The starting design is a 93-residue minibinder that sits against excreted virulence factor EspC from Actinomycetes, mainly through its own third and fourth helices.

Target sequence: MPKADTDWMRRRADDIDAVARQVKKQLGVADEAETALRSGAAGWSFLGGLGQLEDRWEDLNKVLRDELEEAAENIRFNASEYDGNENVLTELWHDLGARG

Starting design: MSEEEREIERLVDALERNLEEVAEERRRGGAGEAEAFRRLLATAERIARRFGLDPETAEALALYLRFFAGDPVAAREFIRLLRDEFRERVRRR

Here is the predicted structure of the unmutated complex.
């Protein structure tokens, strides 16, 4: 695979990491909103249901973030494998041509 | 059904619809999400005024609802909790 193709792969991995960071940031915003809501509506009964809703969303977003980070690492690993294989094939080609 | 009860039902229905509009704009790439959120916030503010909650609490409610925009199961449950709460408070007045 040409170097330009592996550079493209690495840029897509960076894009994926940016999405994972955004998921983490959204969890922080939700935590702040929940805190403000529990203060401003203290004594309201719906607050008793919020813990299960937030736990559900935190679990789902953690799984998504972890899967995105793993995908980015796998893409980078595959790009590195292509770079290494290209170097081996290039060295073999030069060796064969020199005997030639 | 009292006029106040009808108005609360309309406001909660609007809140649910505003939340779905946020979700739809997010699926479309987010260009209209800020406008959709402003409508959700306005509805939350109308509800908060009826129950004596301050504007900061209305904003917190809208932000927390927006967090669930991508999860229809959680959004429906949260709207149900709010609707039940508002109905009970109207009946006690």
């Amino acid at each position: 695979m040409p170097k330009a193709d592996t550079d493209w792969m690495r840029r897509r991995a960076d894009d994926i990491d940016a999405v994972a960071r955004q998921v983490k940031k959204q969890l922080g915003v939700a935590d702040e909103a929940e805190t403000a809501l529990r203060s401003g509506a203290a004594g309201w009964s719906f607050l008793g249901g919020l813990g299960q809703l937030e736990d559900r969303w935190e679990d789902l977003n953690k799984v998504l973030r972890d899967e995105l980070e793993e995908a980015a690492e796998n893409i980078r690993f595959n790009a590195s494998e292509y770079d290494g294989n290209e170097n081996v094939l290039t060295e073999l080609w030069h060796d064969l041509g020199a005997r030639g | 059904m009292s006029e106040e009860e009808r108005e609360i039902e309309r406001l909660v229905d609007a809140l649910e619809r505003n939340l779905e509009e946020v979700a739809e704009e997010r699926r479309r790439g987010g260009a209209g999400e800020a406008e959709a959120f402003r409508r959700l916030l306005a509805t939350a503010e109308r509800i908060a005024r009826r129950f004596g909650l301050d504007p900061e609490t209305a904003e917190a409610l809208a932000l927390y609802l927006r967090f669930f925009a991508g999860d229809p199961v959680a959004a429906r449950e949260f709207i149900r909790l709010l609707r039940d709460e508002f109905r009970e408070r109207v009946r006690r007045r």

Binder helix 3 meets a broad surface that includes target A30, A33, L37 and W57. Binder helix 4 runs past target L53, L50 and F46 to the loop bearing target W44. Structures and outcomes alike are computed: a prediction, not an assay, decides each result. All mutations are in the binder, and target residues are always marked as such.

Trial 1 tests E85K in helix 4. The glutamate lies against target W44, S45 and F46, hydrogen bonding to the serine and to the backbone of the last two. The modelled interaction gets much weaker, with no reliable placement of the binder. Lysine probably fails because its side chain cannot accept hydrogen bonds from backbone NH groups.

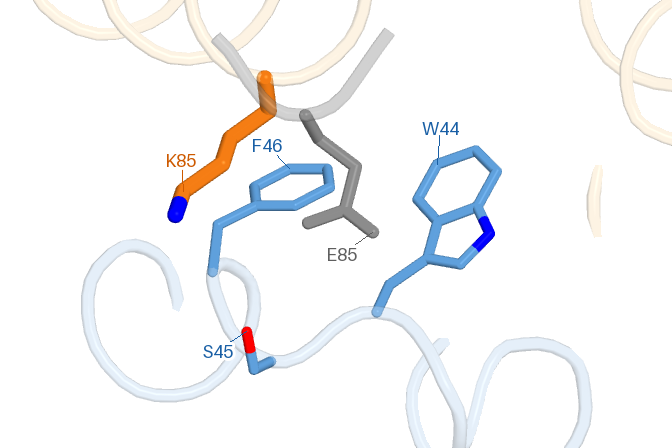
E85K beside target W44, S45 and F46, with the old side chain gray, the new one orange and target residues blue. Here and below, any dashes link polar atoms that lie close in one sampled model; a bond that most other predictions lack is treated as absent in the text.

Trial 2, R89I, replaces a helix 4 arginine that rests on target W44. The result is a predicted loss, and the binder's position becomes uncertain. Arginine can lay its long chain and flat, charged tip along a tryptophan ring, which isoleucine likely cannot mimic.

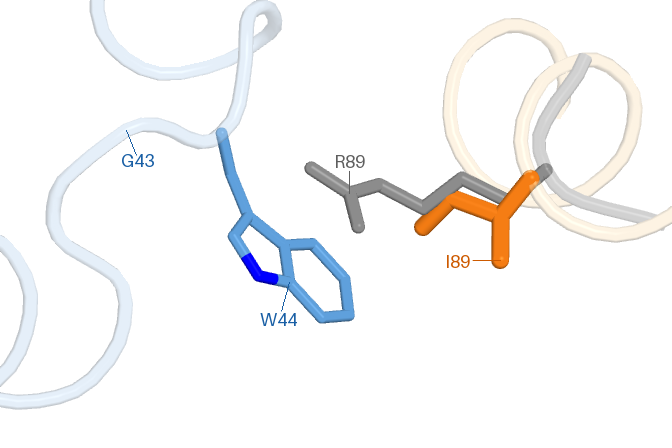
R89I beside target G43 and W44.

In trial 3, L82Y changes a helix 4 leucine touching target F46. It is predicted to be very harmful and yields no dependable complex. The leucine may fill a space that suits a rigid, polar-tipped ring poorly.

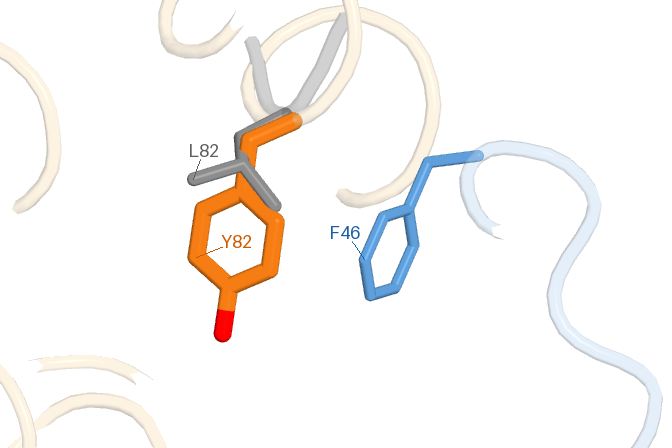
L82Y beside target F46.

Trial 4 makes L61K in helix 3, where the leucine meets target L37. A large predicted loss follows, with no trustworthy pose. The likely cost is placing a charge in a hydrophobic contact.

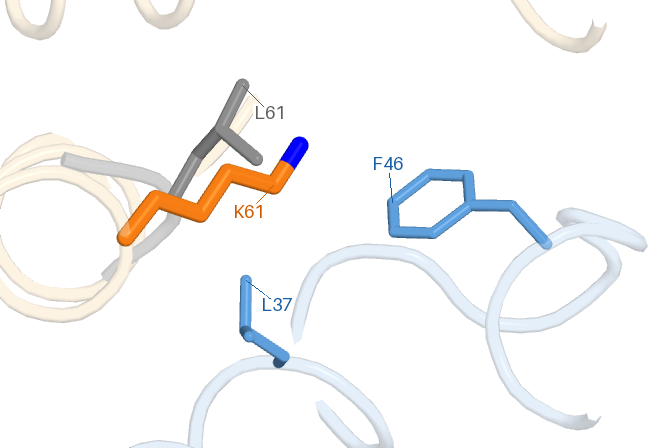
L61K near target L37 and F46.

Trial 5, E85Q, alters the glutamate hydrogen bonded to target S45 and F46. It is predicted to be harmless but brings no gain, so it is not kept. Glutamine retains the same packing and hydrogen bonds, suggesting that a well-placed acceptor oxygen matters more than negative charge.

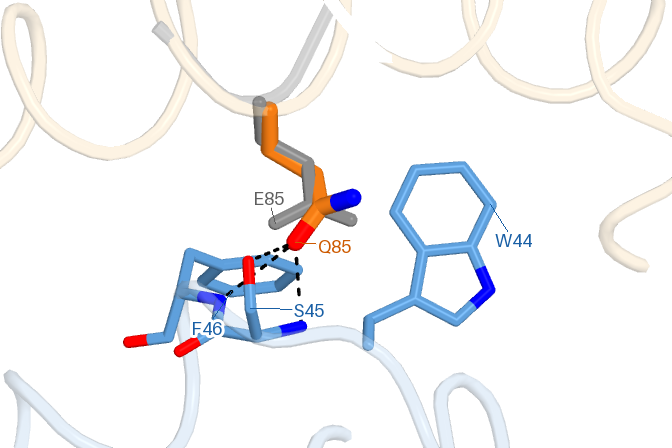
E85Q beside target W44, S45 and F46.

Trial 6 applies R89V to the arginine lying on target W44. The modelled interaction gets far weaker, and the binder cannot be placed with confidence. Valine is probably too short to cover the ring, and it is also a poorer helix former.

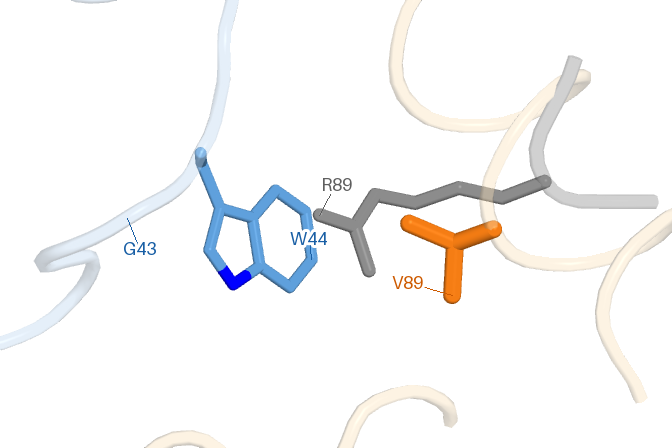
R89V beside target G43 and W44.

In trial 7, E85F puts an aromatic ring where glutamate meets target W44, S45 and F46. This is predicted to be harmful and leaves the pose unresolved. Phenylalanine has no acceptor oxygen, and the aromatic neighbors apparently do not make up for that.

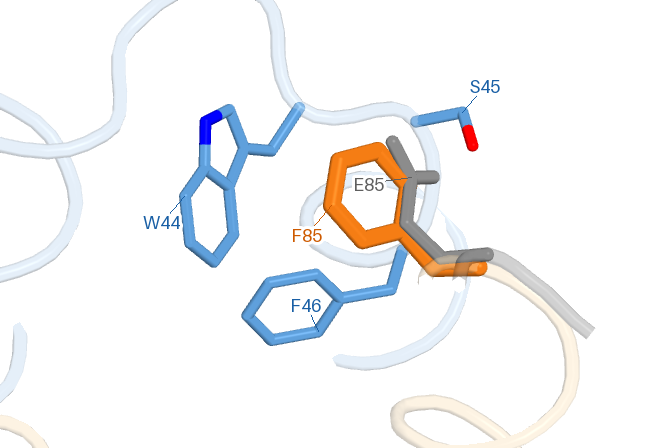
E85F beside target W44, S45 and F46.

Trial 8, L82P, replaces the leucine against target F46. The predicted loss is large, and no reliable complex emerges. Proline lacks a backbone NH and probably distorts helix 4, besides removing the leucine's packing.

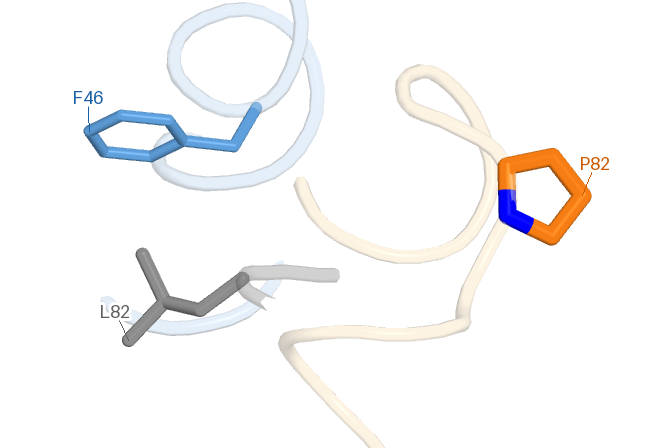
L82P laid onto the earlier design's pose, beside target F46.

Trial 9 tests E85L at the glutamate that contacts target W44, S45 and F46. The modelled interaction becomes much weaker, with no clear docking arrangement. Leucine is similar in size but nonpolar, which again points to the lost hydrogen bonds.

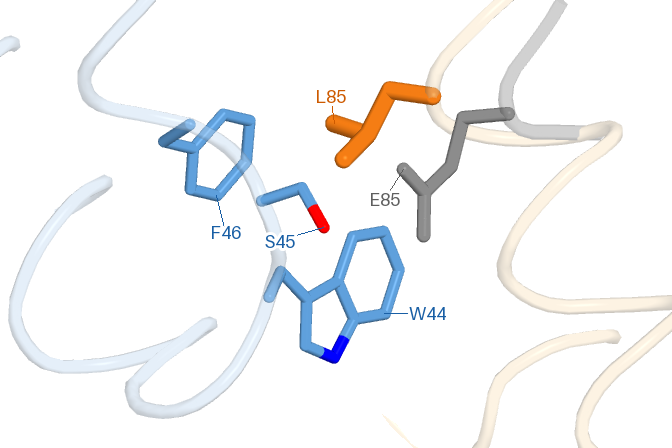
E85L beside target W44, S45 and F46.

Trial 10, L82W, enlarges the side chain touching target F46. It gives a predicted loss. Tryptophan still reaches that phenylalanine, but binder L61 loses target L37, so the bulk may shift the helices on the target. The contacts do not explain why tryptophan costs less than tyrosine.

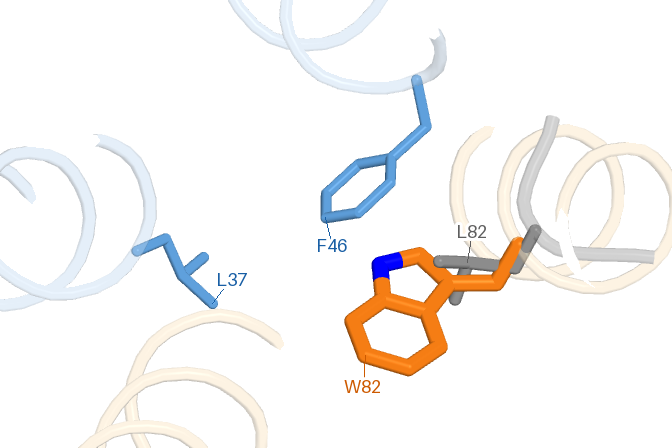
L82W near target L37 and F46.

In trial 11, F68L changes a helix 3 phenylalanine that lies against target L53 and W57. The modelled interaction gets stronger, and this variant replaces the start as the best design so far. Leucine keeps only the contact with target W57. A smaller side chain may let the surfaces settle together more easily, though the contacts alone do not account for the gain.

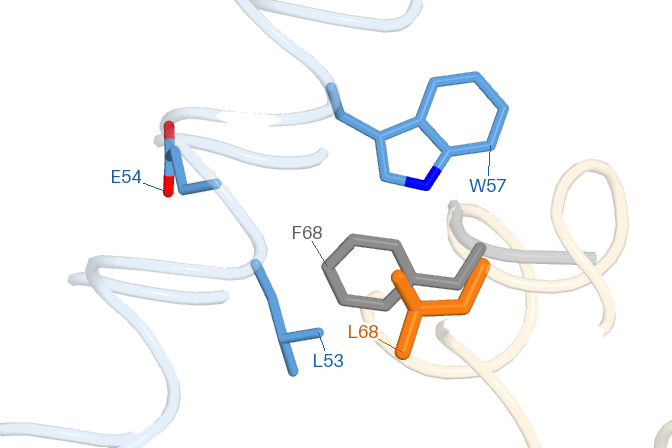
F68L near target L53, E54 and W57.

Trial 12 adds F67L to that design, at a helix 3 ring touching target L27, A30 and W57. The mutation is predicted to be harmful and is dropped. Leucine reaches only target V29 and A30. Binder Y64 picks up target A33, but binder D71 loses target W57. The ring is probably needed to span the distance between target L27 and W57.

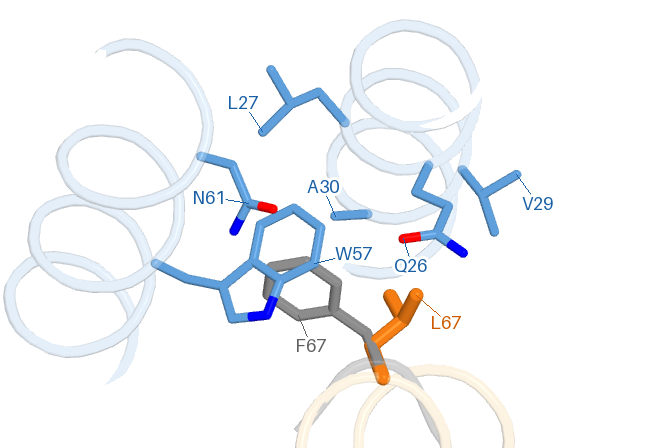
F67L among target L27, V29, A30 and W57.

Trial 13 makes Y64E in helix 3, where tyrosine contacts target E34, L37 and L50. The predicted gain is large, making F68L+Y64E the best design so far. The glutamate lies against target A33, E34 and L37 and hydrogen bonds to the backbone of target E34. Binder L63 now meets target V29 and A33, and binder F67 gains a backbone hydrogen bond to target W57. Removing the ring may let helix 3 sit closer, and the new contacts seem to outweigh the like charges nearby on target E34 and E54.

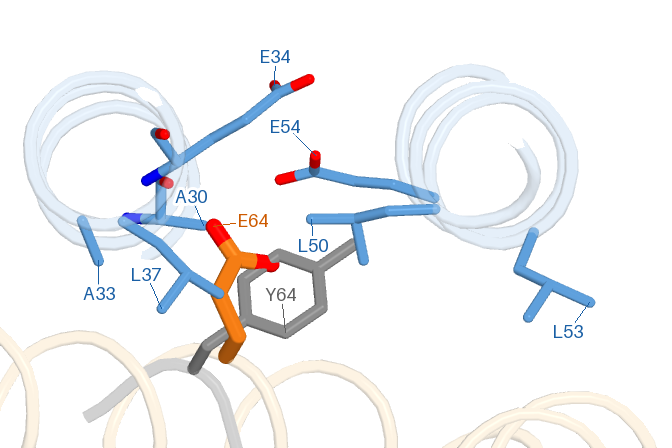
Y64E among target A33, E34, L37, L50 and E54.

Trial 14 tests R89Q on this double mutant, at the arginine resting on target W44. The modelled interaction gets weaker. Glutamine still touches the tryptophan, while binder E64 loses target L37. As with isoleucine and valine, a shorter, neutral side chain seems an incomplete substitute for arginine.

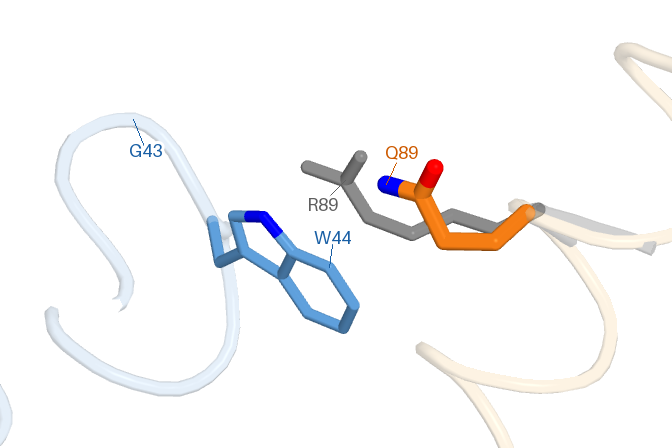
R89Q beside target G43 and W44.

In trial 15, T57I changes a helix 3 threonine facing target G40. The outcome is a predicted loss. Isoleucine keeps that contact, but binder A60 loses target A36, suggesting that the extra bulk holds the helices slightly apart.

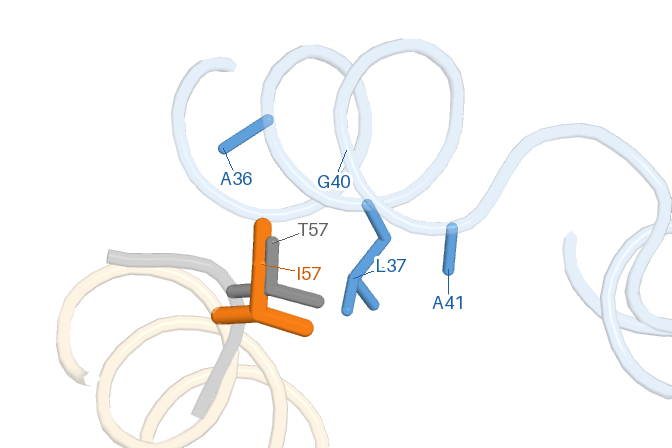
T57I near target A36, L37, G40 and A41.

Trial 16, L63I, reshapes the helix 3 leucine touching target V29 and A33. The modelled interaction is essentially unchanged, and leucine stays. Isoleucine meets the same residues, so this patch appears to accept either shape.

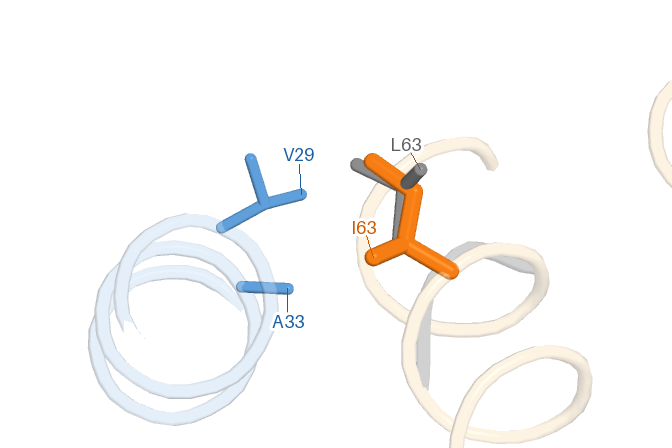
L63I beside target V29 and A33.

Trial 17 makes E85V at the glutamate hydrogen bonded to target S45 and F46. It is predicted to be very harmful, leaving no credible pose. Valine has neither the reach nor the acceptor oxygen that this position seems to require.

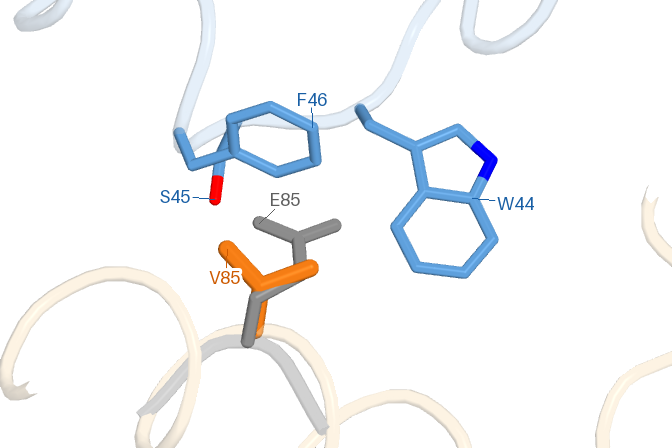
E85V laid onto the earlier design's pose, beside target W44, S45 and F46.

The best design overall is F68L+Y64E, with a confidently modelled interface and a large predicted gain over the start.

Final design: MSEEEREIERLVDALERNLEEVAEERRRGGAGEAEAFRRLLATAERIARRFGLDPETAEALALELRFLAGDPVAAREFIRLLRDEFRERVRRR

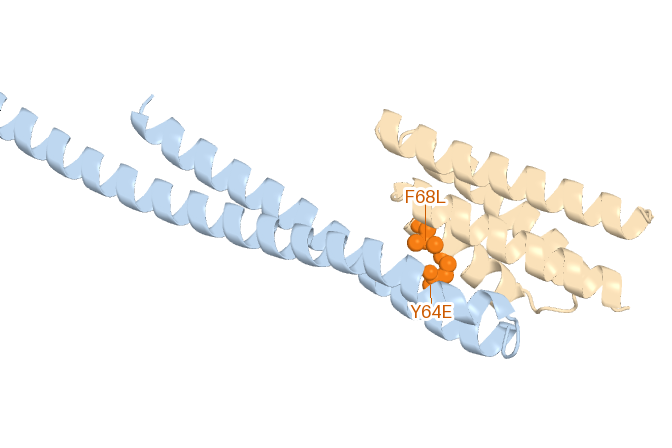
The final complex, with the target pale blue, the binder pale orange and the side chains changed by F68L+Y64E as orange spheres.

Against this target, the predictions favor a binder anchored in two regions. At target W44, S45 and F46, they favor a hydrogen bond acceptor, glutamate or glutamine, at binder position 85, supported by leucine at 82 and arginine at 89. Lysine or hydrophobic residues at 85, large rings or proline at 82, and shorter neutral residues at 89 all bring predicted losses.

Along binder helix 3, the predictions favor keeping phenylalanine at 67 against target L27 and W57, while replacing the neighboring rings with glutamate at 64 and leucine at 68. In the final model, that glutamate bonds to the backbone of target E34, and that leucine rests on target E54. They also favor leucine over lysine at binder position 61, either leucine or isoleucine at 63, and threonine over the bulkier isoleucine at 57, where the helix passes close to target G40.